The target is a GyrI-like small molecule binding domain-containing protein from Reichenbachiella: MEKINLIKEYPAYYKANGNPVEIEVEQINCLTISGIGAPDGASFQNSIGALYAVAYTVKKYSTSDQRDFVVPKLEAFWWVEEGLVFEETPQEDWHWQLMIRMPEFVTNDPVDQAVEEVIKKKQIVLANEVQLKPIHEGKSVQVLHKGSYDEEGPSINKIMEYMKINGLQMNGHHHEIYISDPTKTPEEKLKTIIRYAVK

The starting design is a 75-residue minibinder: KMFMFNPNEKEVDLFLMYLKAVNIFEDPSLSDSEKRRKVREYVQIVLDILKTVTDPELRKQKEMFRKFMQDLLAQ

Predicted starting complex, target first:
Amino acid sequence: MEKINLIKEYPAYYKANGNPVEIEVEQINCLTISGIGAPDGASFQNSIGALYAVAYTVKKYSTSDQRDFVVPKLEAFWWVEEGLVFEETPQEDWHWQLMIRMPEFVTNDPVDQAVEEVIKKKQIVLANEVQLKPIHEGKSVQVLHKGSYDEEGPSINKIMEYMKINGLQMNGHHHEIYISDPTKTPEEKLKTIIRYAVK
Amino acid sequence: KMFMFNPNEKEVDLFLMYLKAVNIFEDPSLSDSEKRRKVREYVQIVLDILKTVTDPELRKQKEMFRKFMQDLLAQ
Repeated sequence: MEKINLIKEYPAYYKANGNPVEIEVEQINCLTISGIGAPDGASFQNSIGALYAVAYTVKKYSTSDQRDFVVPKLEAFWWVEEGLVFEETPQEDWHWQLMIRMPEFVTNDPVDQAVEEVIKKKQIVLANEVQLKPIHEGKSVQVLHKGSYDEEGPSINKIMEYMKINGLQMNGHHHEIYISDPTKTPEEKLKTIIRYAVK
Repeated sequence: KMFMFNPNEKEVDLFLMYLKAVNIFEDPSLSDSEKRRKVREYVQIVLDILKTVTDPELRKQKEMFRKFMQDLLAQ
């Protein structure tokens, strides 16, 4: 049985270019963990750890059941409190929901089992906060950002201009799909998909 | 400071070991002397484990983790 690779199976979800495009995003199921804090802070980093510990435990169960898959890219929704803007909000007050998309055959039962195993065998209590949740962005606009995370302004402005010209309004939080790993990729070559649900 | 996104199957356990060492060091319930003792003990365990990792696909990650662990030990 071949290994399922969501990145290859859903190229419209995982590929973008430097010009904004409108896409329709179907409902997906994700392992999620939410929190508040700076990207270089302990809460964020430990949450990534918990998320991947659960993801690879679910993969282990699926491999034993002959339904192996590639764990796809890390994603995040980001937001700040109503009435604030990111530029004026300290990073320790940034809200996030970290996500890893799962194949549709992954259900709550193996996820609950994986959470229990991660807590018991790896002693990562934060895994209690990992949930399998449906996510449905629907109509969306996205662009590929190349470069450092600090330089996303121009890419975000391309999406905002596209929305203005086309009479679209935001219908969700700022969404990032981390195509590149910052520990393996020079900062100037990082690739991040920036997406907003729209209406 | 290691921002590991998208660890592969072989990297995830190394990443979790790194986080555990950082969490001991940053644990507010421990005094400075307790932090240094626990970090030193744990880093030595990790360094001993890293000596047994011979998979060539992990060479770059192993060297990165060894450096991070040695930096923690120097504190």

The site combines a helical face of the target, running from F44 to K59, with neighbouring loops. The binder's opening loop nests F5 among target F44, I48, L74, Y149, Y178 and P182. Its first helix lies along the helical face and forms salt bridges to target K122 and K184.

All structures and binding effects here are predicted by a model, not measured in a laboratory. Each variant makes swaps in the best binder so far, called the template.

## Variant 1: position 23

Binder N23, in the first helix, hydrogen-bonds to target N46. What does N23→H do?

Result: Predicted binding is weaker, and the template stands. H23 finds no steady partner, and binder E9 loses contacts with target Y56 and K59. Histidine can form hydrogen bonds, but its ring probably cannot reproduce the geometry of the smaller amide.

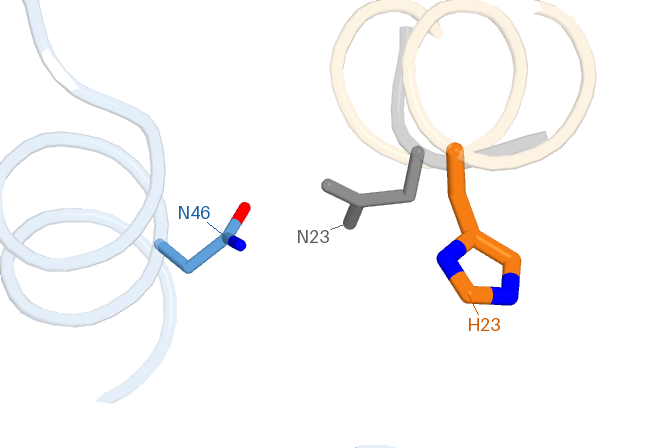
N23→H beside target N46, with the old side chain in gray, the new one in orange and target residues in blue. Each close-up shows one of several predicted models, with close polar atoms joined by dashes; the text follows the consensus of the predictions, so the two can differ.

## Variant 2: positions 4 and 23

Binder M4, in the opening loop, grazes target I48, D181 and T183. How does M4→S fare alongside N23→T, which replaces the partner of target N46?

Result: The pair ranks lower. S4 gains a hydrogen bond to target D181, but T23 hardly reaches N46. Losing that bond may outweigh the gain, though the two effects cannot be separated.

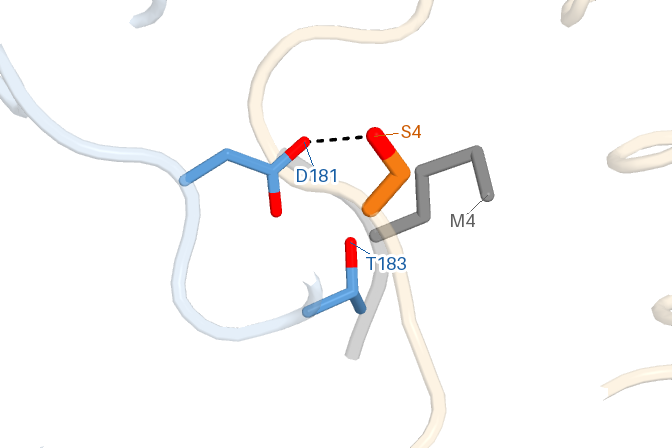
M4→S beside target D181 and T183.

## Variant 3: position 2

Binder M2, in the loop, brushes target Q45 and T183. Does trimming it with M2→A matter?

Result: The ranking is about the same, and the swap is not kept. A2 still brushes Q45, suggesting that methionine's extra length contributes little in this template.

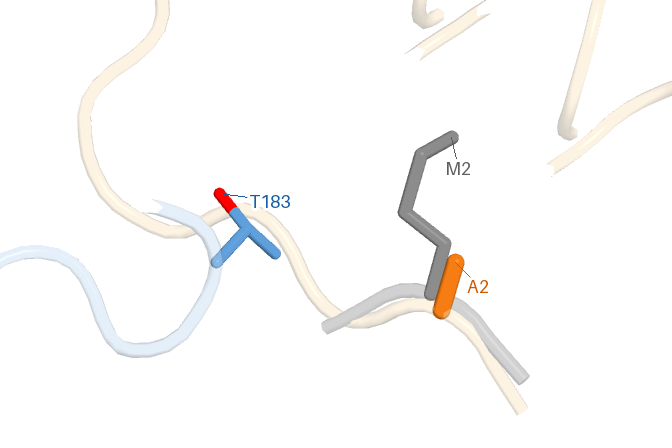
M2→A near target T183.

## Variant 4: positions 1 and 8

In the binder's loop, K1 has no steady contact, and N8 lightly touches target Y56 and K184. What follows from K1→Q with N8→Y?

Result: The predicted effect is positive, and this becomes the template. Y8 rests against target K184, while Q1 grazes target D40 and Q45. Binder F3 also gains contact with target P182, and the backbone of binder F5 bonds to target Y52. The loop may be better seated, through either swap or both.

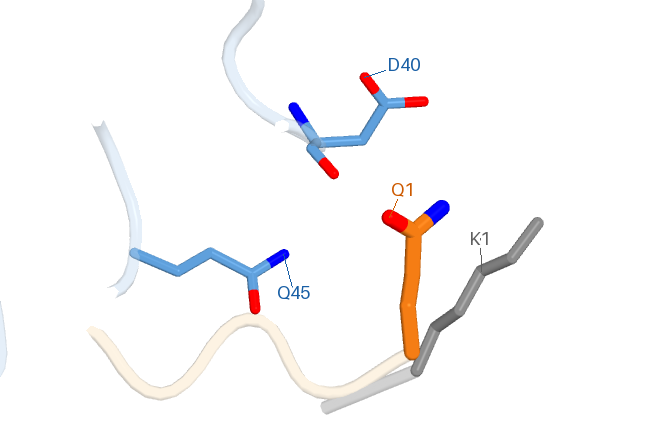
K1→Q near target D40 and Q45.

## Variant 5: positions 9 and 20

Binder E9, in the loop, lies against target Y56 and K59, with a backbone hydrogen bond to Y56. Binder K20, in the first helix, bonds to the backbone of target K122. What happens with E9→W and K20→W?

Result: This variant ranks lower and is set aside. The binder adopts a different pose, with W20 against target T185 and W9 lacking a steady partner. One or both bulky rings may be incompatible with the earlier arrangement.

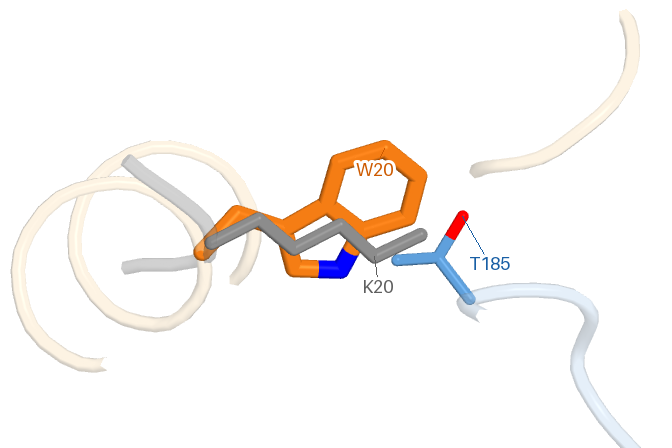
K20→W near target T185, with the old binder laid onto the new pose.

## Variant 6: positions 8 and 68

Binder Y8 leans on target K184, while F68, in the binder's third helix, has no steady target contact. Where do Y8→N and F68→Y take the design?

Result: Predicted binding is stronger, so the template now carries Q1 and Y68, with N8 restored. N8 only grazes target Y56 and K184, and Y68 just reaches target T183. These faint contacts do not explain the gain, but a ring at position 8 appears dispensable.

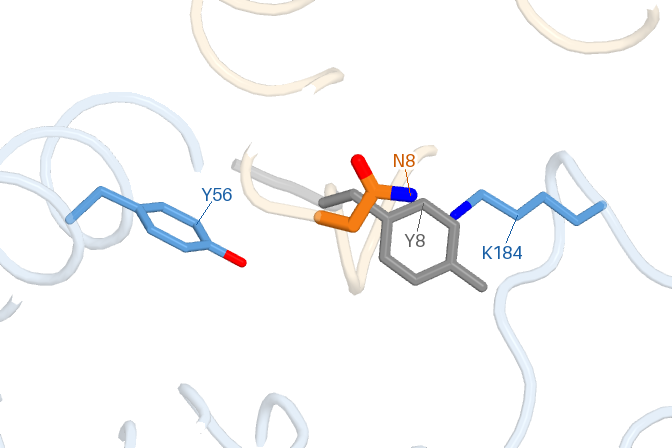
Y8→N beside target Y56 and K184.

## Variant 7: position 3

Binder F3, in the loop, sits against target D40 and P182. What if F3→D replaces its ring with a small acid?

Result: Predicted binding is essentially unchanged, and the template keeps F3. D3 holds the contact with P182 and hydrogen-bonds to target Q45, which may compensate for the missing ring.

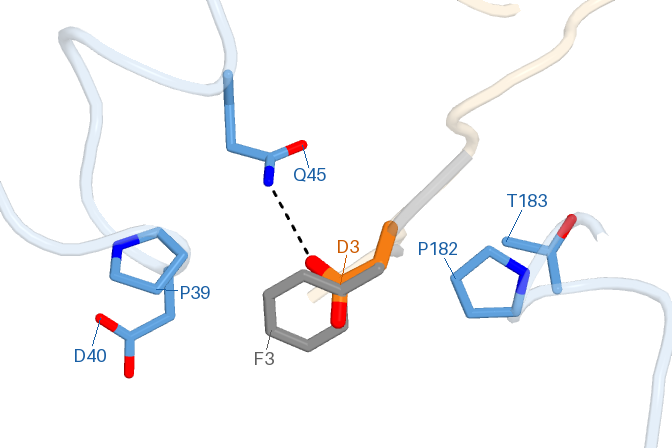
F3→D among target P39, D40, Q45, P182 and T183.

## Variant 8: positions 8 and 23

Binder N8 skims target Y56 and K184, and binder N23 bonds to target N46. How do the more hydrophobic N8→W and N23→L compare?

Result: They rank far lower. W8 adds bulk without closer contact, and the L23 side chain cannot hydrogen-bond to N46. That lost bond recurs in variants 1 and 2, although tryptophan may share responsibility for this larger drop.

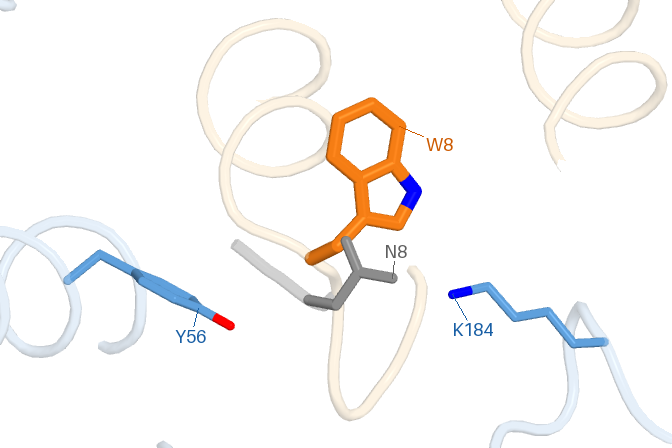
N8→W beside target Y56 and K184.

## Variant 9: positions 9 and 11

Binder E9 contacts target Y56 and K59, and E11, in the binder's first helix, forms a salt bridge with target K184. What is the effect of E9→Q with E11→H?

Result: The predicted effect is strongly negative. The binder can no longer be placed reliably, so no new contacts can be read. Removing two negative charges near target lysines is a plausible cause, with the share of each unknown.

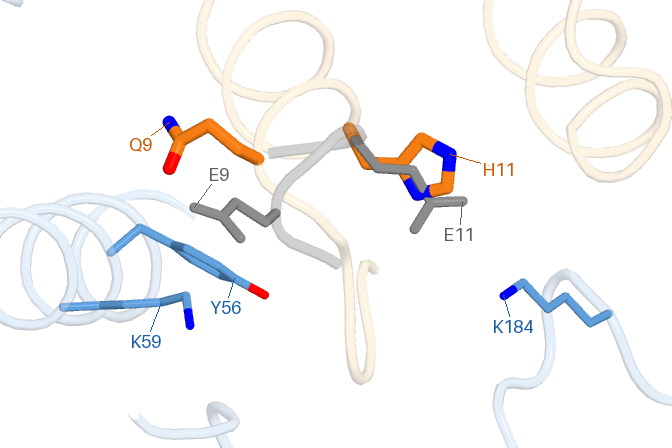
E9→Q and E11→H with target Y56, K59 and K184.

## Variant 10: position 16

Binder L16, in the first helix, covers target G49, A53 and I124. How does this patch respond to the polar swap L16→N?

Result: The variant ranks about level, and L16 stays. N16 still lies against G49 and I124 and adds a hydrogen bond to the G49 backbone. Glycine leaves its backbone accessible, so a similarly sized amide can perhaps trade some hydrophobic contact for a polar one.

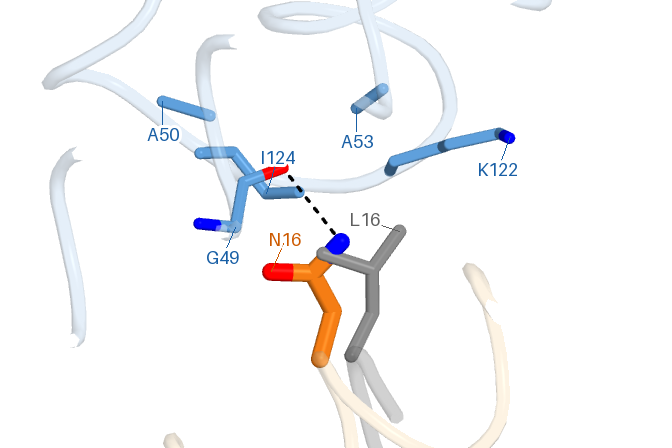
L16→N among target G49, A50, A53, K122 and I124.

## Variant 11: position 4

In the current template, binder M4 rests on target T183. What does M4→H bring?

Result: The swap is predicted to diminish binding. H4 keeps that contact and hydrogen-bonds to T183, but binder F5 and N6 lose backbone bonds to target D181, and binder Q1 loses its bond to target D40. The new bond seems to come at the cost of the surrounding loop's fit.

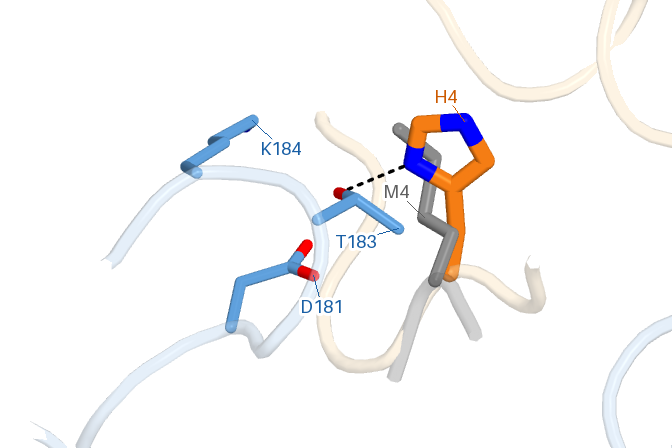
M4→H beside target D181, T183 and K184.

## Variant 12: positions 15 and 64

Binder F15, in the first helix, presses on target I48, while binder M64, in the third, grazes target T183. What comes of F15→V with M64→I?

Result: Weaker binding is predicted. Neither new residue makes steady target contact, and binder F3 slips off target P182. Valine is probably too short to reach I48, though the swap at 64 may also cost something.

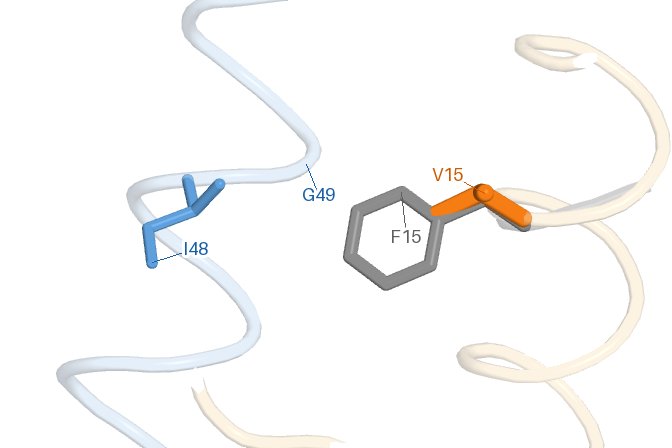
F15→V beside target I48 and G49.

## Variant 13: position 2

Binder M2 now lies against target T183. How does the branched side chain of M2→I fare?

Result: It is predicted to boost binding and joins the template. I2 itself only brushes target Q45 and T183, but binder Q61 gains a hydrogen bond to T183, and binder L16 meets target K122. Since alanine here made little difference, the benefit may be indirect, with isoleucine helping other residues settle.

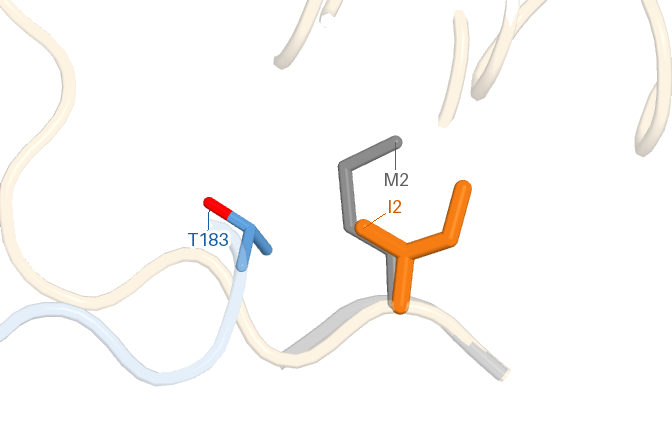
M2→I near target T183.

## Variant 14: position 3

Binder F3 now spans target D40, Q45 and P182. What happens with F3→T?

Result: Predicted binding is far weaker. T3 touches and hydrogen-bonds to Q45 but gives up D40 and P182, and binder Q1 also loses its hold on D40. Aspartate, tolerated in an earlier template, retained P182, so reaching that proline may matter more than being aromatic.

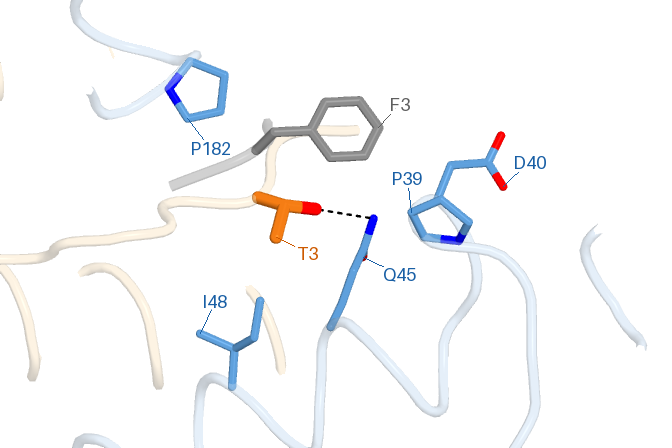
F3→T among target P39, D40, Q45, I48 and P182.

## Variant 15: positions 3 and 5

Binder F3 contacts target D40, Q45 and P182, while binder F5 fills the pocket lined by target F44, I48, L74, Y149, Y178 and P182. Where do F3→I and F5→I rank?

Result: They rank lower. I3 makes only glancing contacts, and I5 keeps its backbone bonds and much of the pocket but misses F44 and Y149. Hydrophobic character without the ring's reach seems insufficient, though neither swap is tested alone.

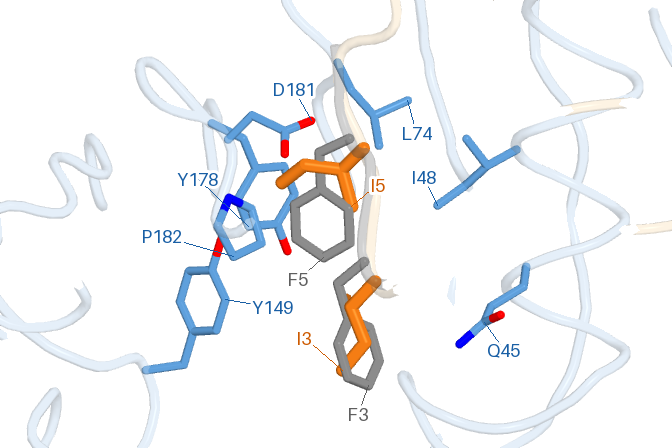
F3→I and F5→I among target Q45, I48, L74, Y149, Y178, D181 and P182.

## Variant 16: positions 7 and 8

In the binder's loop, P7 rests on target Y52 and bonds through its backbone to target Y56, while N8 grazes target Y56 and K184. What do P7→I and N8→Y do together?

Result: The predicted effect is large and negative. I7 keeps proline's contacts and Y8 meets K184, while bonds shift elsewhere in the loop. Y8 appeared in an improved variant earlier, so losing proline's rigidity is the likelier cause, but this remains an inference.

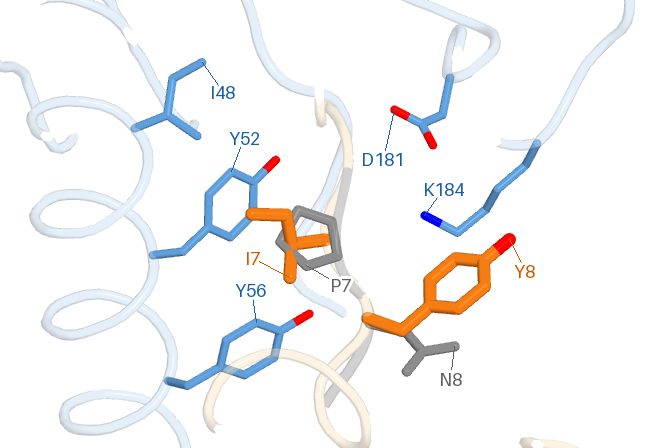
P7→I and N8→Y among target I48, Y52, Y56, D181 and K184.

## Variant 17: position 64

Binder M64 now sits against target T183. What changes with M64→Q, similar in length but polar?

Result: The variant ranks lower, and M64 stays. Q64 only skims T183, and binder Q61 loses its hydrogen bond to that residue. Methionine's flexible, nonpolar chain probably holds the third helix against this target loop better.

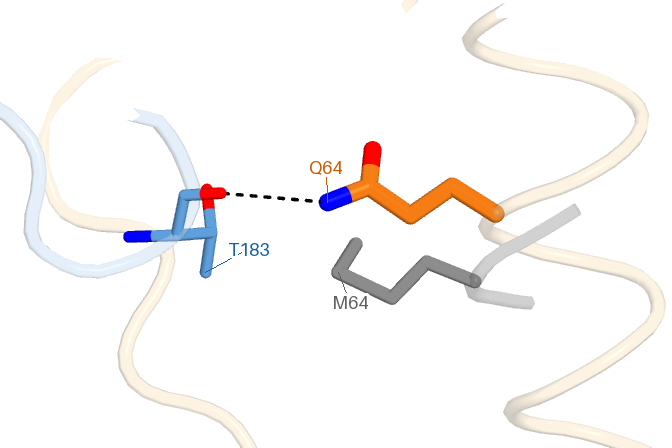
M64→Q beside target T183.

## What this target wants

The best design is variant 13, which carries K1→Q, M2→I and F68→Y and ranks far higher than the start, with a confidently predicted interface: QIFMFNPNEKEVDLFLMYLKAVNIFEDPSLSDSEKRRKVREYVQIVLDILKTVTDPELRKQKEMFRKYMQDLLAQ

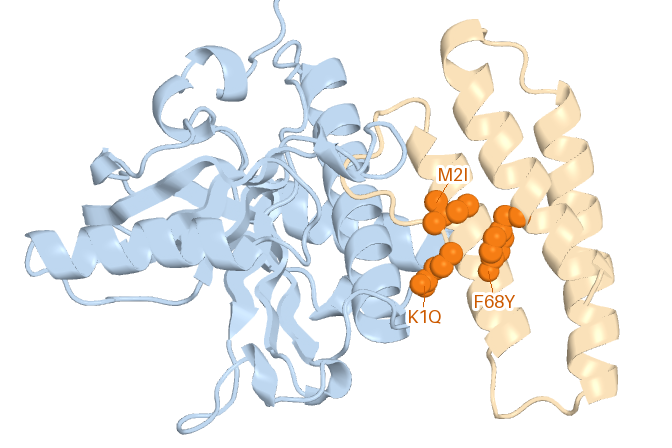
The final complex, with the target in pale blue, the binder in pale orange and side chains that differ from the start as orange spheres.

The predictions favor a closely fitted opening loop. Binder F5 fills the hydrophobic pocket, N6 hydrogen-bonds to target Y52 and the backbones of target L74 and Y178, and P7 probably holds the loop's shape. Binder position 3 does best with a side chain that reaches target P182, as phenylalanine and aspartate do. Binder Q1 bonds to target D40, with isoleucine preferred at position 2 and methionine at 4.

Along the first helix and just before it, the predictions favor acidic residues at 9 and 11 near target lysines, a large hydrophobic residue at 15 over target I48, and asparagine at 23 for target N46. The evidence for 5, 7, 9, 11 and 15 comes from paired swaps. Position 16 accepts leucine or asparagine, and in the third helix methionine at 64 suits target T183.

The changes to avoid, by these predictions, are removing both acids, placing tryptophans at 9 and 20 together, replacing interface phenylalanines with short branched residues, and adding a hydrogen bond at the expense of the loop's existing fit.